# Designing a minibinder for an N-acetyltransferase domain-containing protein

The target is an N-acetyltransferase domain-containing protein.

Target sequence: MVIGCVEASHCSHALLAYHGGMAGSSLMVQTVRGTQVLPHLDAVAQLRISVFGAWPYLYQGDAAYERDYLAAYAASPDSVFVLARDGDAVIGASTGLPLLDDSDAFHAPFRAAGIDPAGVFYFGESVLLPAYRGQGIGHAFFDRREAHARALGRFASTAFCSVERAPDDPRQPADYRPNDAFWRKRGYAPQPGMRVHLQWAELQHGEIDHSLVVWTRALSQ

Starting binder: MLTEKELAERLRERGVEIRRTESGRNLPLFKISHAELSPEVQELKRQHLKAYWRKLPGDRHPRDQ

Here is the predicted structure of the unmutated complex.
Amino acid sequence: MVIGCVEASHCSHALLAYHGGMAGSSLMVQTVRGTQVLPHLDAVAQLRISVFGAWPYLYQGDAAYERDYLAAYAASPDSVFVLARDGDAVIGASTGLPLLDDSDAFHAPFRAAGIDPAGVFYFGESVLLPAYRGQGIGHAFFDRREAHARALGRFASTAFCSVERAPDDPRQPADYRPNDAFWRKRGYAPQPGMRVHLQWAELQHGEIDHSLVVWTRALSQ
Amino acid sequence: MLTEKELAERLRERGVEIRRTESGRNLPLFKISHAELSPEVQELKRQHLKAYWRKLPGDRHPRDQ
Repeated sequence: MVIGCVEASHCSHALLAYHGGMAGSSLMVQTVRGTQVLPHLDAVAQLRISVFGAWPYLYQGDAAYERDYLAAYAASPDSVFVLARDGDAVIGASTGLPLLDDSDAFHAPFRAAGIDPAGVFYFGESVLLPAYRGQGIGHAFFDRREAHARALGRFASTAFCSVERAPDDPRQPADYRPNDAFWRKRGYAPQPGMRVHLQWAELQHGEIDHSLVVWTRALSQ
Repeated sequence: MLTEKELAERLRERGVEIRRTESGRNLPLFKISHAELSPEVQELKRQHLKAYWRKLPGDRHPRDQ
């Protein structure tokens, strides 16, 4: 998950390096696909637990569960992980796969809207540690996954889901910045009739149902 | 209905490599895109994916950007 202020305020031309292109910087972006994701499952699981522990997710994560979730990407030959690294440390990650290779739960809102899931490349998550935000890494995550999907040549769109929270929820931190403006800058639009319902454990509250809105972007022409 | 393990074995019989995860699940490692799979393998894959996710309690993880 990418926090909005990281991408909105500092993403334009502050990116230091994608693959070690910046002198004196250890920041780099690495893309792996299919079974190449397997060595990275622990690192990405820890990032997901850390980042999704914060508002708006409040997720009480479990490393074993996370590894099983992430392992499913290895089953998809056209899946992708985009890893942000600071030296040997993975400090951010972004994922995607063909929608048909993901859970049936995510196919349903597309089919109900008359959209063939075979033409959709799905973005599972973007997560980035707070200390590394504001350097354009969020844009690199979207750039790399969009380029990957476009190169495969069979997708009409990319899509993801985002959790909905009431705008006046008292648990929202005062300094929270939503990602909506960043996603619109990337060319995504929310789809009002397309929602997914997922459960996850919230800290102190057990398993809670969450509503997520689908966001989409056309990939071609 | 066939179990996750039984579905994985049918995929193995069709030439799909199966890797066991640390939690003991059977993960099919497809090497070609969905559209290039035969209709029979496409259906086995769909059933296996459903069974795989059924064993994870209710999709209990966030997905977001």

All structures and binding outcomes here are computed predictions, not measurements.

## The binder's strands, loops and second helix

What happens to binding when the binder carries S23V+L29Y?

It probably deteriorates sharply against the starting design, which serves as the reference until a variant surpasses it. In the binder's loops, Ser23 hydrogen-bonds to target Asp68, and Leu29 rests against target Thr35 and Ala74. The variant cannot be placed reliably on the target, so its new contacts are unknown and neither mutation can be singled out.

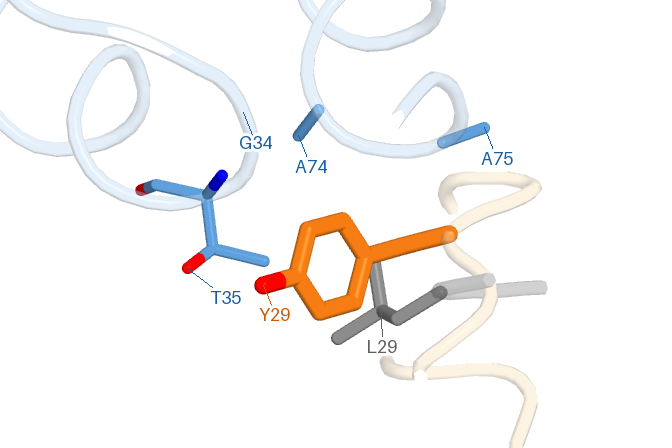
L29Y overlaid on the reference pose near target Thr35 and Ala74, with the old side chain gray, the new one orange and target residues blue. The close-ups each come from a single predicted structure, whose polar contacts are dashed; the description keeps to bonds found in a majority of the models.

Could W53I+L56V weaken the interaction with the target?

Yes, it likely weakens it greatly. Trp53, on the binder's second helix, lies against target Tyr69, Ala72 and Ser103, while nearby binder Leu56 meets target Tyr65 and Asp68. The smaller replacements may leave this surface poorly covered, though no dependable pose emerges to confirm that.

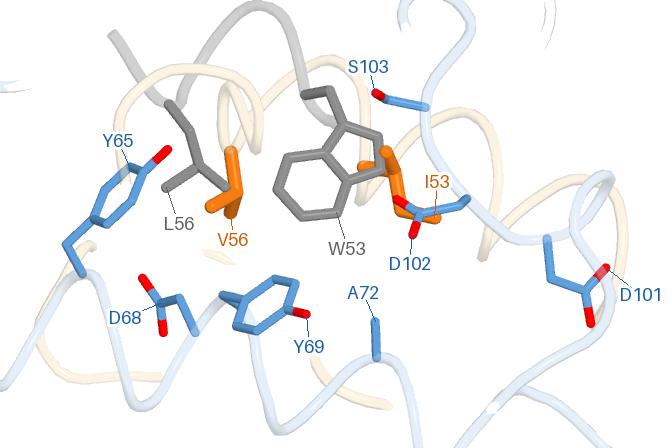
W53I+L56V beside target Tyr65, Asp68, Tyr69, Ala72 and Ser103.

How does R25Y+D64G compare with the reference in affinity?

It is predicted to fall far short. Binder Arg25, on the second strand, forms a salt bridge with target Asp68. In the binder's tail, Asp64 hydrogen-bonds to target Tyr57, Ser162 and the backbone of Val163. The variant's placement is uncertain, but tyrosine lacks the charge for that bridge, and glycine has no side chain to make those bonds.

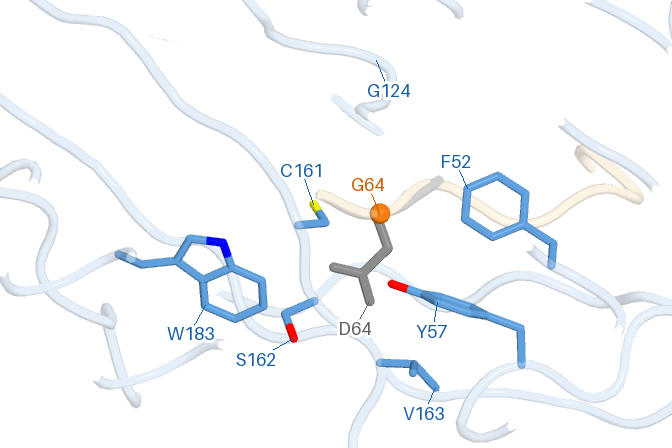
D64G among target Phe52, Tyr57, Ser162 and Val163.

What does S23R+R46F do to binding?

Binding probably becomes much weaker. This round replaces both the binder serine that bonds to target Asp68 and the second-helix arginine that pairs with target Asp104. Disturbing these polar links could explain the decline, but without a trustworthy pose the new side chains cannot be assessed.

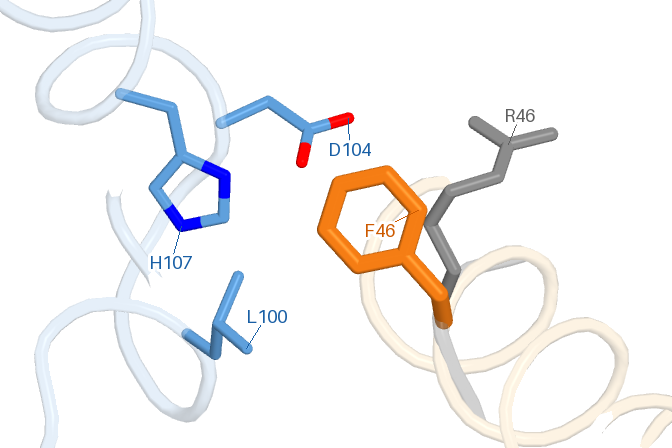
R46F overlaid on the reference pose near target Leu100, Asp104 and His107.

Might F30I+S33Y loosen the binder's hold?

Yes, a large loss is expected. In the binder's middle loop, Phe30 leans on target Pro77 and shares a backbone hydrogen bond with target Ala75. Binder Ser33 only grazes target Pro77, Asp78 and Arg154. A branched isoleucine and a bulky tyrosine might disturb the loop's fit, although the variant has no clear binding position.

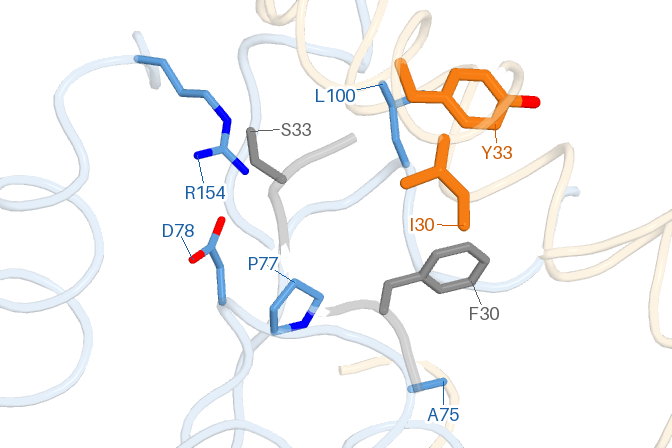
F30I+S33Y overlaid on the reference pose near target Ala75, Pro77, Asp78 and Arg154.

Where does R19V+I32K stand against the reference?

It outperforms it by a wide predicted margin and becomes the new reference. Arg19, on the binder's first strand, touches target Leu38, whereas valine makes no lasting contact. Binder position 32 just brushes target Pro77 with either side chain. Elsewhere, binder Pro28 and Phe30 settle against target Ala75, and binder Leu29 trades target Ala74 for Leu38. The benefit may therefore be indirect, through a better-seated loop, and cannot be assigned to either mutation alone.

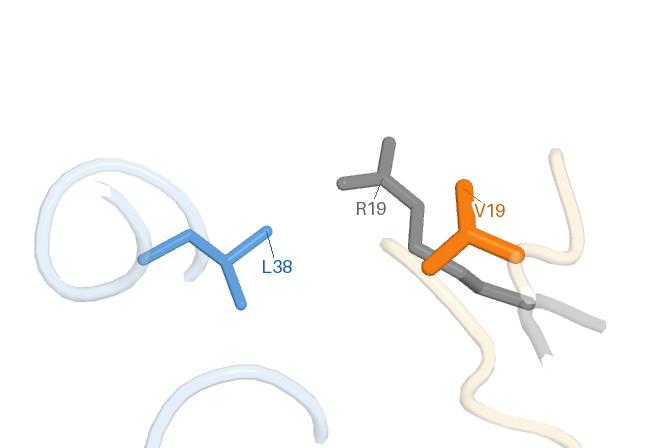
R19V beside target Leu38.

## The binder's tail and middle loop

How does binding respond to P62I+R63M?

It probably drops steeply. In the binder's tail, Ile62 keeps proline's contacts with target Phe52, Tyr57, Tyr59 and Trp200. Binder Met63 stays against target Phe106 and reaches Tyr122, but gives up arginine's salt bridge to target Asp102. The missing charge is a plausible cause, as is the loss of proline's rigidity.

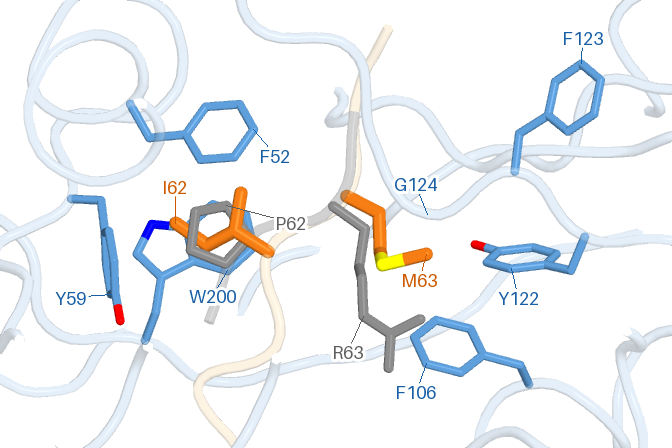
P62I+R63M among target Phe52, Tyr59, Phe106, Tyr122 and Trp200.

Could S33D+D64V weaken the interaction?

Yes, it likely does so severely. Binder position 33 loses its faint contacts, including one with target Asp78, which an aspartate might repel. Binder Val64 still fits against target Phe52 and Tyr57 but cannot reproduce aspartate's hydrogen bonds to target Tyr57, Ser162 and Val163. Added nonpolar contact with target Cys161 and Leu212 does not appear to compensate.

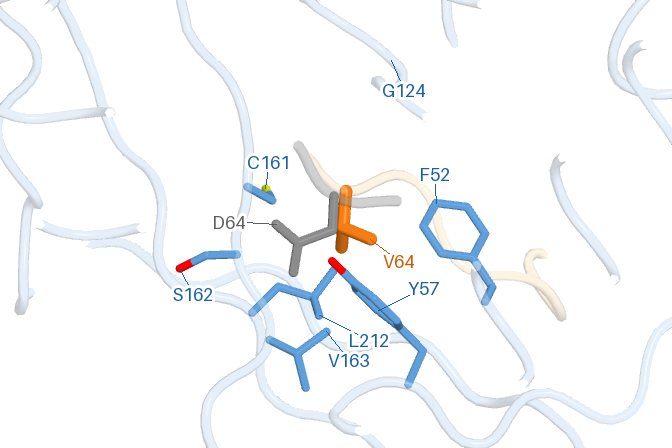
D64V among target Phe52, Tyr57, Cys161, Ser162, Val163 and Leu212.

How does the affinity of L29K+L37E compare with that of the reference?

It is predicted to fall short. Binder Leu29 nestles against target Thr35 and Leu38, while lysine scarcely reaches Thr35. Binder Leu37 skims target Pro77, and glutamate finds no stable partner. Charged side chains seem a poor match for these largely nonpolar spots.

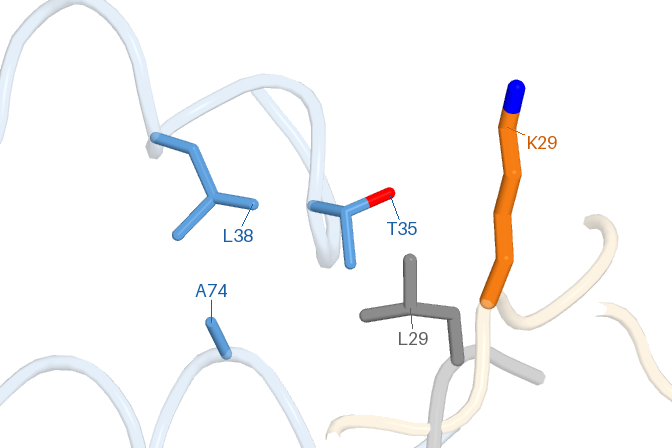
L29K near target Thr35, Leu38 and Ala74.

What happens to binding with H34W+R63W?

It probably deteriorates. Binder Trp34 exchanges histidine's contacts with target Asp78 and Arg154 for Leu100 and Asp101. Binder Trp63 loses arginine's hold on target Tyr69, Phe106 and Asp102, and only brushes Glu207. The whole binder shifts, suggesting that the original arrangement does not accommodate this pair of large rings.

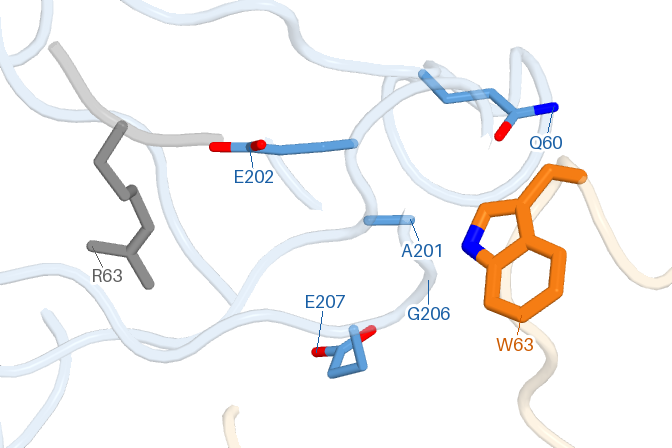
R63W near target Gln60, Glu202 and Glu207, with the reference binder overlaid on the new pose.

## Around target Tyr69 and Pro77

Might L49I+W53F reduce affinity?

Yes, a large reduction is predicted, although both second-helix mutations are conservative. Binder Ile49 keeps target Asp101 but loses Ala75. Binder Phe53 no longer reaches target Tyr69 and lacks the ring NH with which tryptophan bonds to the backbone of target Asp101. Together with the round containing W53I, this suggests that hydrophobic character alone is insufficient here.

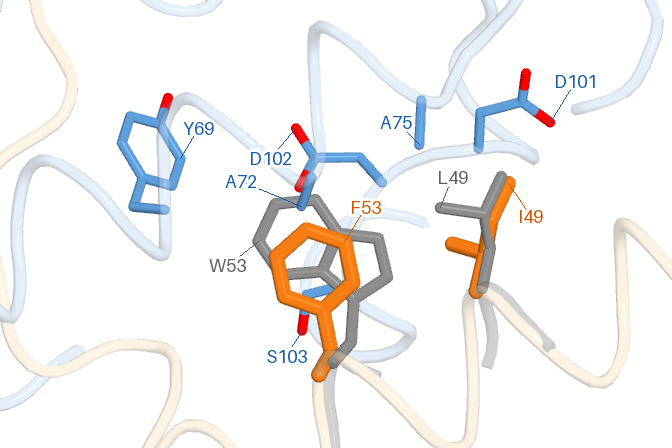
L49I+W53F beside target Tyr69, Ala72, Ala75 and Asp101.

How does H61E+D64S fare against the reference?

Its computed affinity is far lower. Binder Glu61 preserves histidine's contacts with target Tyr65 and Tyr69 and adds Arg48. Binder Ser64 still hydrogen-bonds to target Tyr57, but no longer to Ser162 or Val163. Glycine, valine and serine at position 64 all accompany large losses, which points to a need for the carboxylate, though each comes with a second mutation.

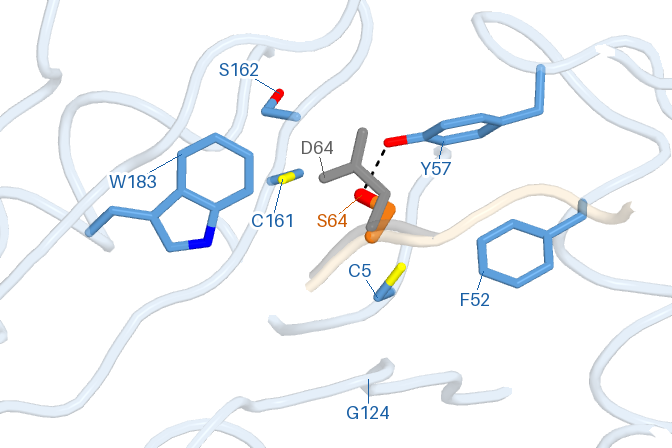
D64S among target Phe52, Tyr57 and Ser162.

What becomes of binding when the binder carries L29T+H34N?

It probably improves, and both mutations join the reference. In the binder's middle loop, Thr29 keeps target Thr35 while releasing Leu38. Binder Asn34 retains the backbone hydrogen bond to target Asp78 and lies against Pro77 instead of Arg154. Farther away, binder Trp53 and Arg63 both gain contact with target Tyr73. Compact, neutral side chains in this loop may help the rest of the binder settle.

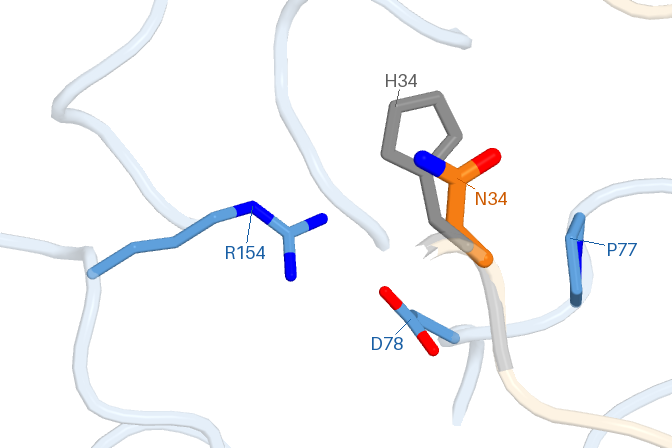
H34N beside target Pro77, Asp78 and Arg154.

Could R25F+H61S weaken the interaction?

That is unlikely; it is predicted to strengthen it, and this variant becomes the reference. Binder Phe25 stays against target Asp68 without arginine's salt bridge. Binder Ser61 keeps the hydrogen bond to target Arg48 and contact with Tyr59 and Tyr65. It leaves target Tyr69, which now hydrogen-bonds to binder Arg63. The smaller serine may make room for that bond, but the two mutations' contributions cannot be separated.

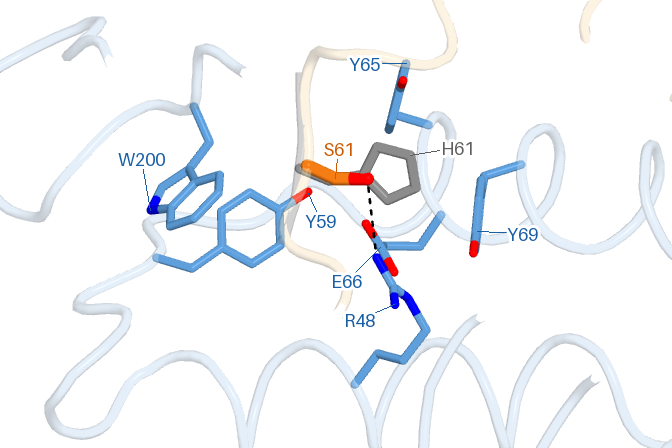
H61S among target Arg48, Tyr59, Tyr65 and Tyr69.

## The binder's second helix and adjoining tail

Where does K45L+L49M rank against the reference in affinity?

It is expected to rank far below. Binder Lys45 forms a salt bridge with target Asp101, and binder Leu49 sits among target Ala72, Ala75, Ser76 and Asp101. In the variant, the binder shifts and both new side chains meet target Leu38 instead of Asp101. The charge pair may help keep the helix in position.

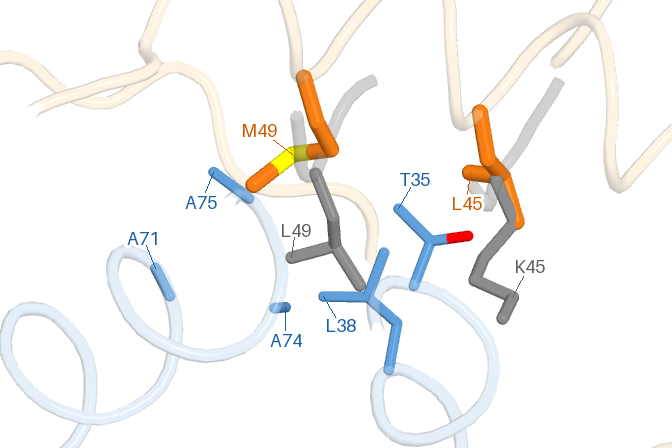
K45L+L49M near target Thr35, Leu38 and Ala75, with the reference binder overlaid on the new pose.

What effect does Y52V+S61W have on binding?

Binding probably declines, so the reference stands. Binder Tyr52 hydrogen-bonds to the backbone of target Asp68 and rests on Ala72; valine loses the bond and hardly reaches that alanine. Binder Trp61 contacts target Tyr65 and Tyr69 but forfeits serine's bond to Arg48. Binder Leu56 also parts from those two tyrosines, perhaps crowded out by the new ring.

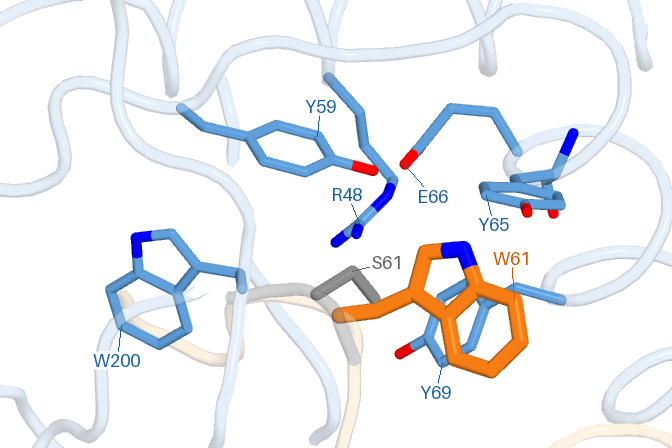
S61W among target Arg48, Tyr59, Tyr65 and Tyr69.

## The whole interface

The best design combines R19V+I32K, L29T+H34N and R25F+H61S, and is predicted to bind far better than the start.

Its sequence: MLTEKELAERLRERGVEIVRTESGFNLPTFKKSNAELSPEVQELKRQHLKAYWRKLPGDRSPRDQ

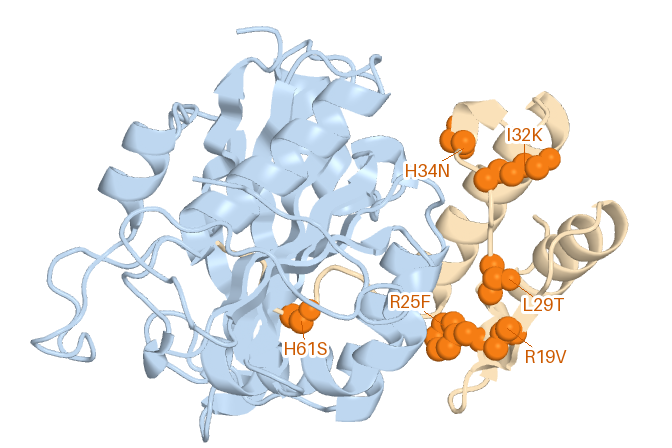
The final complex, with the target pale blue, the binder pale orange and side chains that differ from the start as orange spheres.

What does this target want from a binder?

The predictions favor a tail that combines close fit with specific polar bonds. Binder Pro62 meets an aromatic cluster, Arg63 pairs with target Asp102, and binder Asp64 bonds to target Tyr57, Ser162 and Val163. Binder Gln65, never varied, bonds to target Ser126 and Arg145. A small polar serine suits binder position 61.

On the binder's second helix, they favor Lys45 opposite target Asp101, leucine at 49, and the hydrogen-bonding aromatics Tyr52 and Trp53, with Leu56 just beyond. In its strands and middle loop, the preferred set is Val19, Phe25, Lys32 and compact, neutral Thr29 and Asn34, with Phe30 against target Pro77.

Because every round pairs two mutations, these preferences remain inferences. The predictions argue against shrinking the helix aromatics, removing the charges at binder positions 45, 63 and 64, or putting tryptophan at 34, 61 or 63.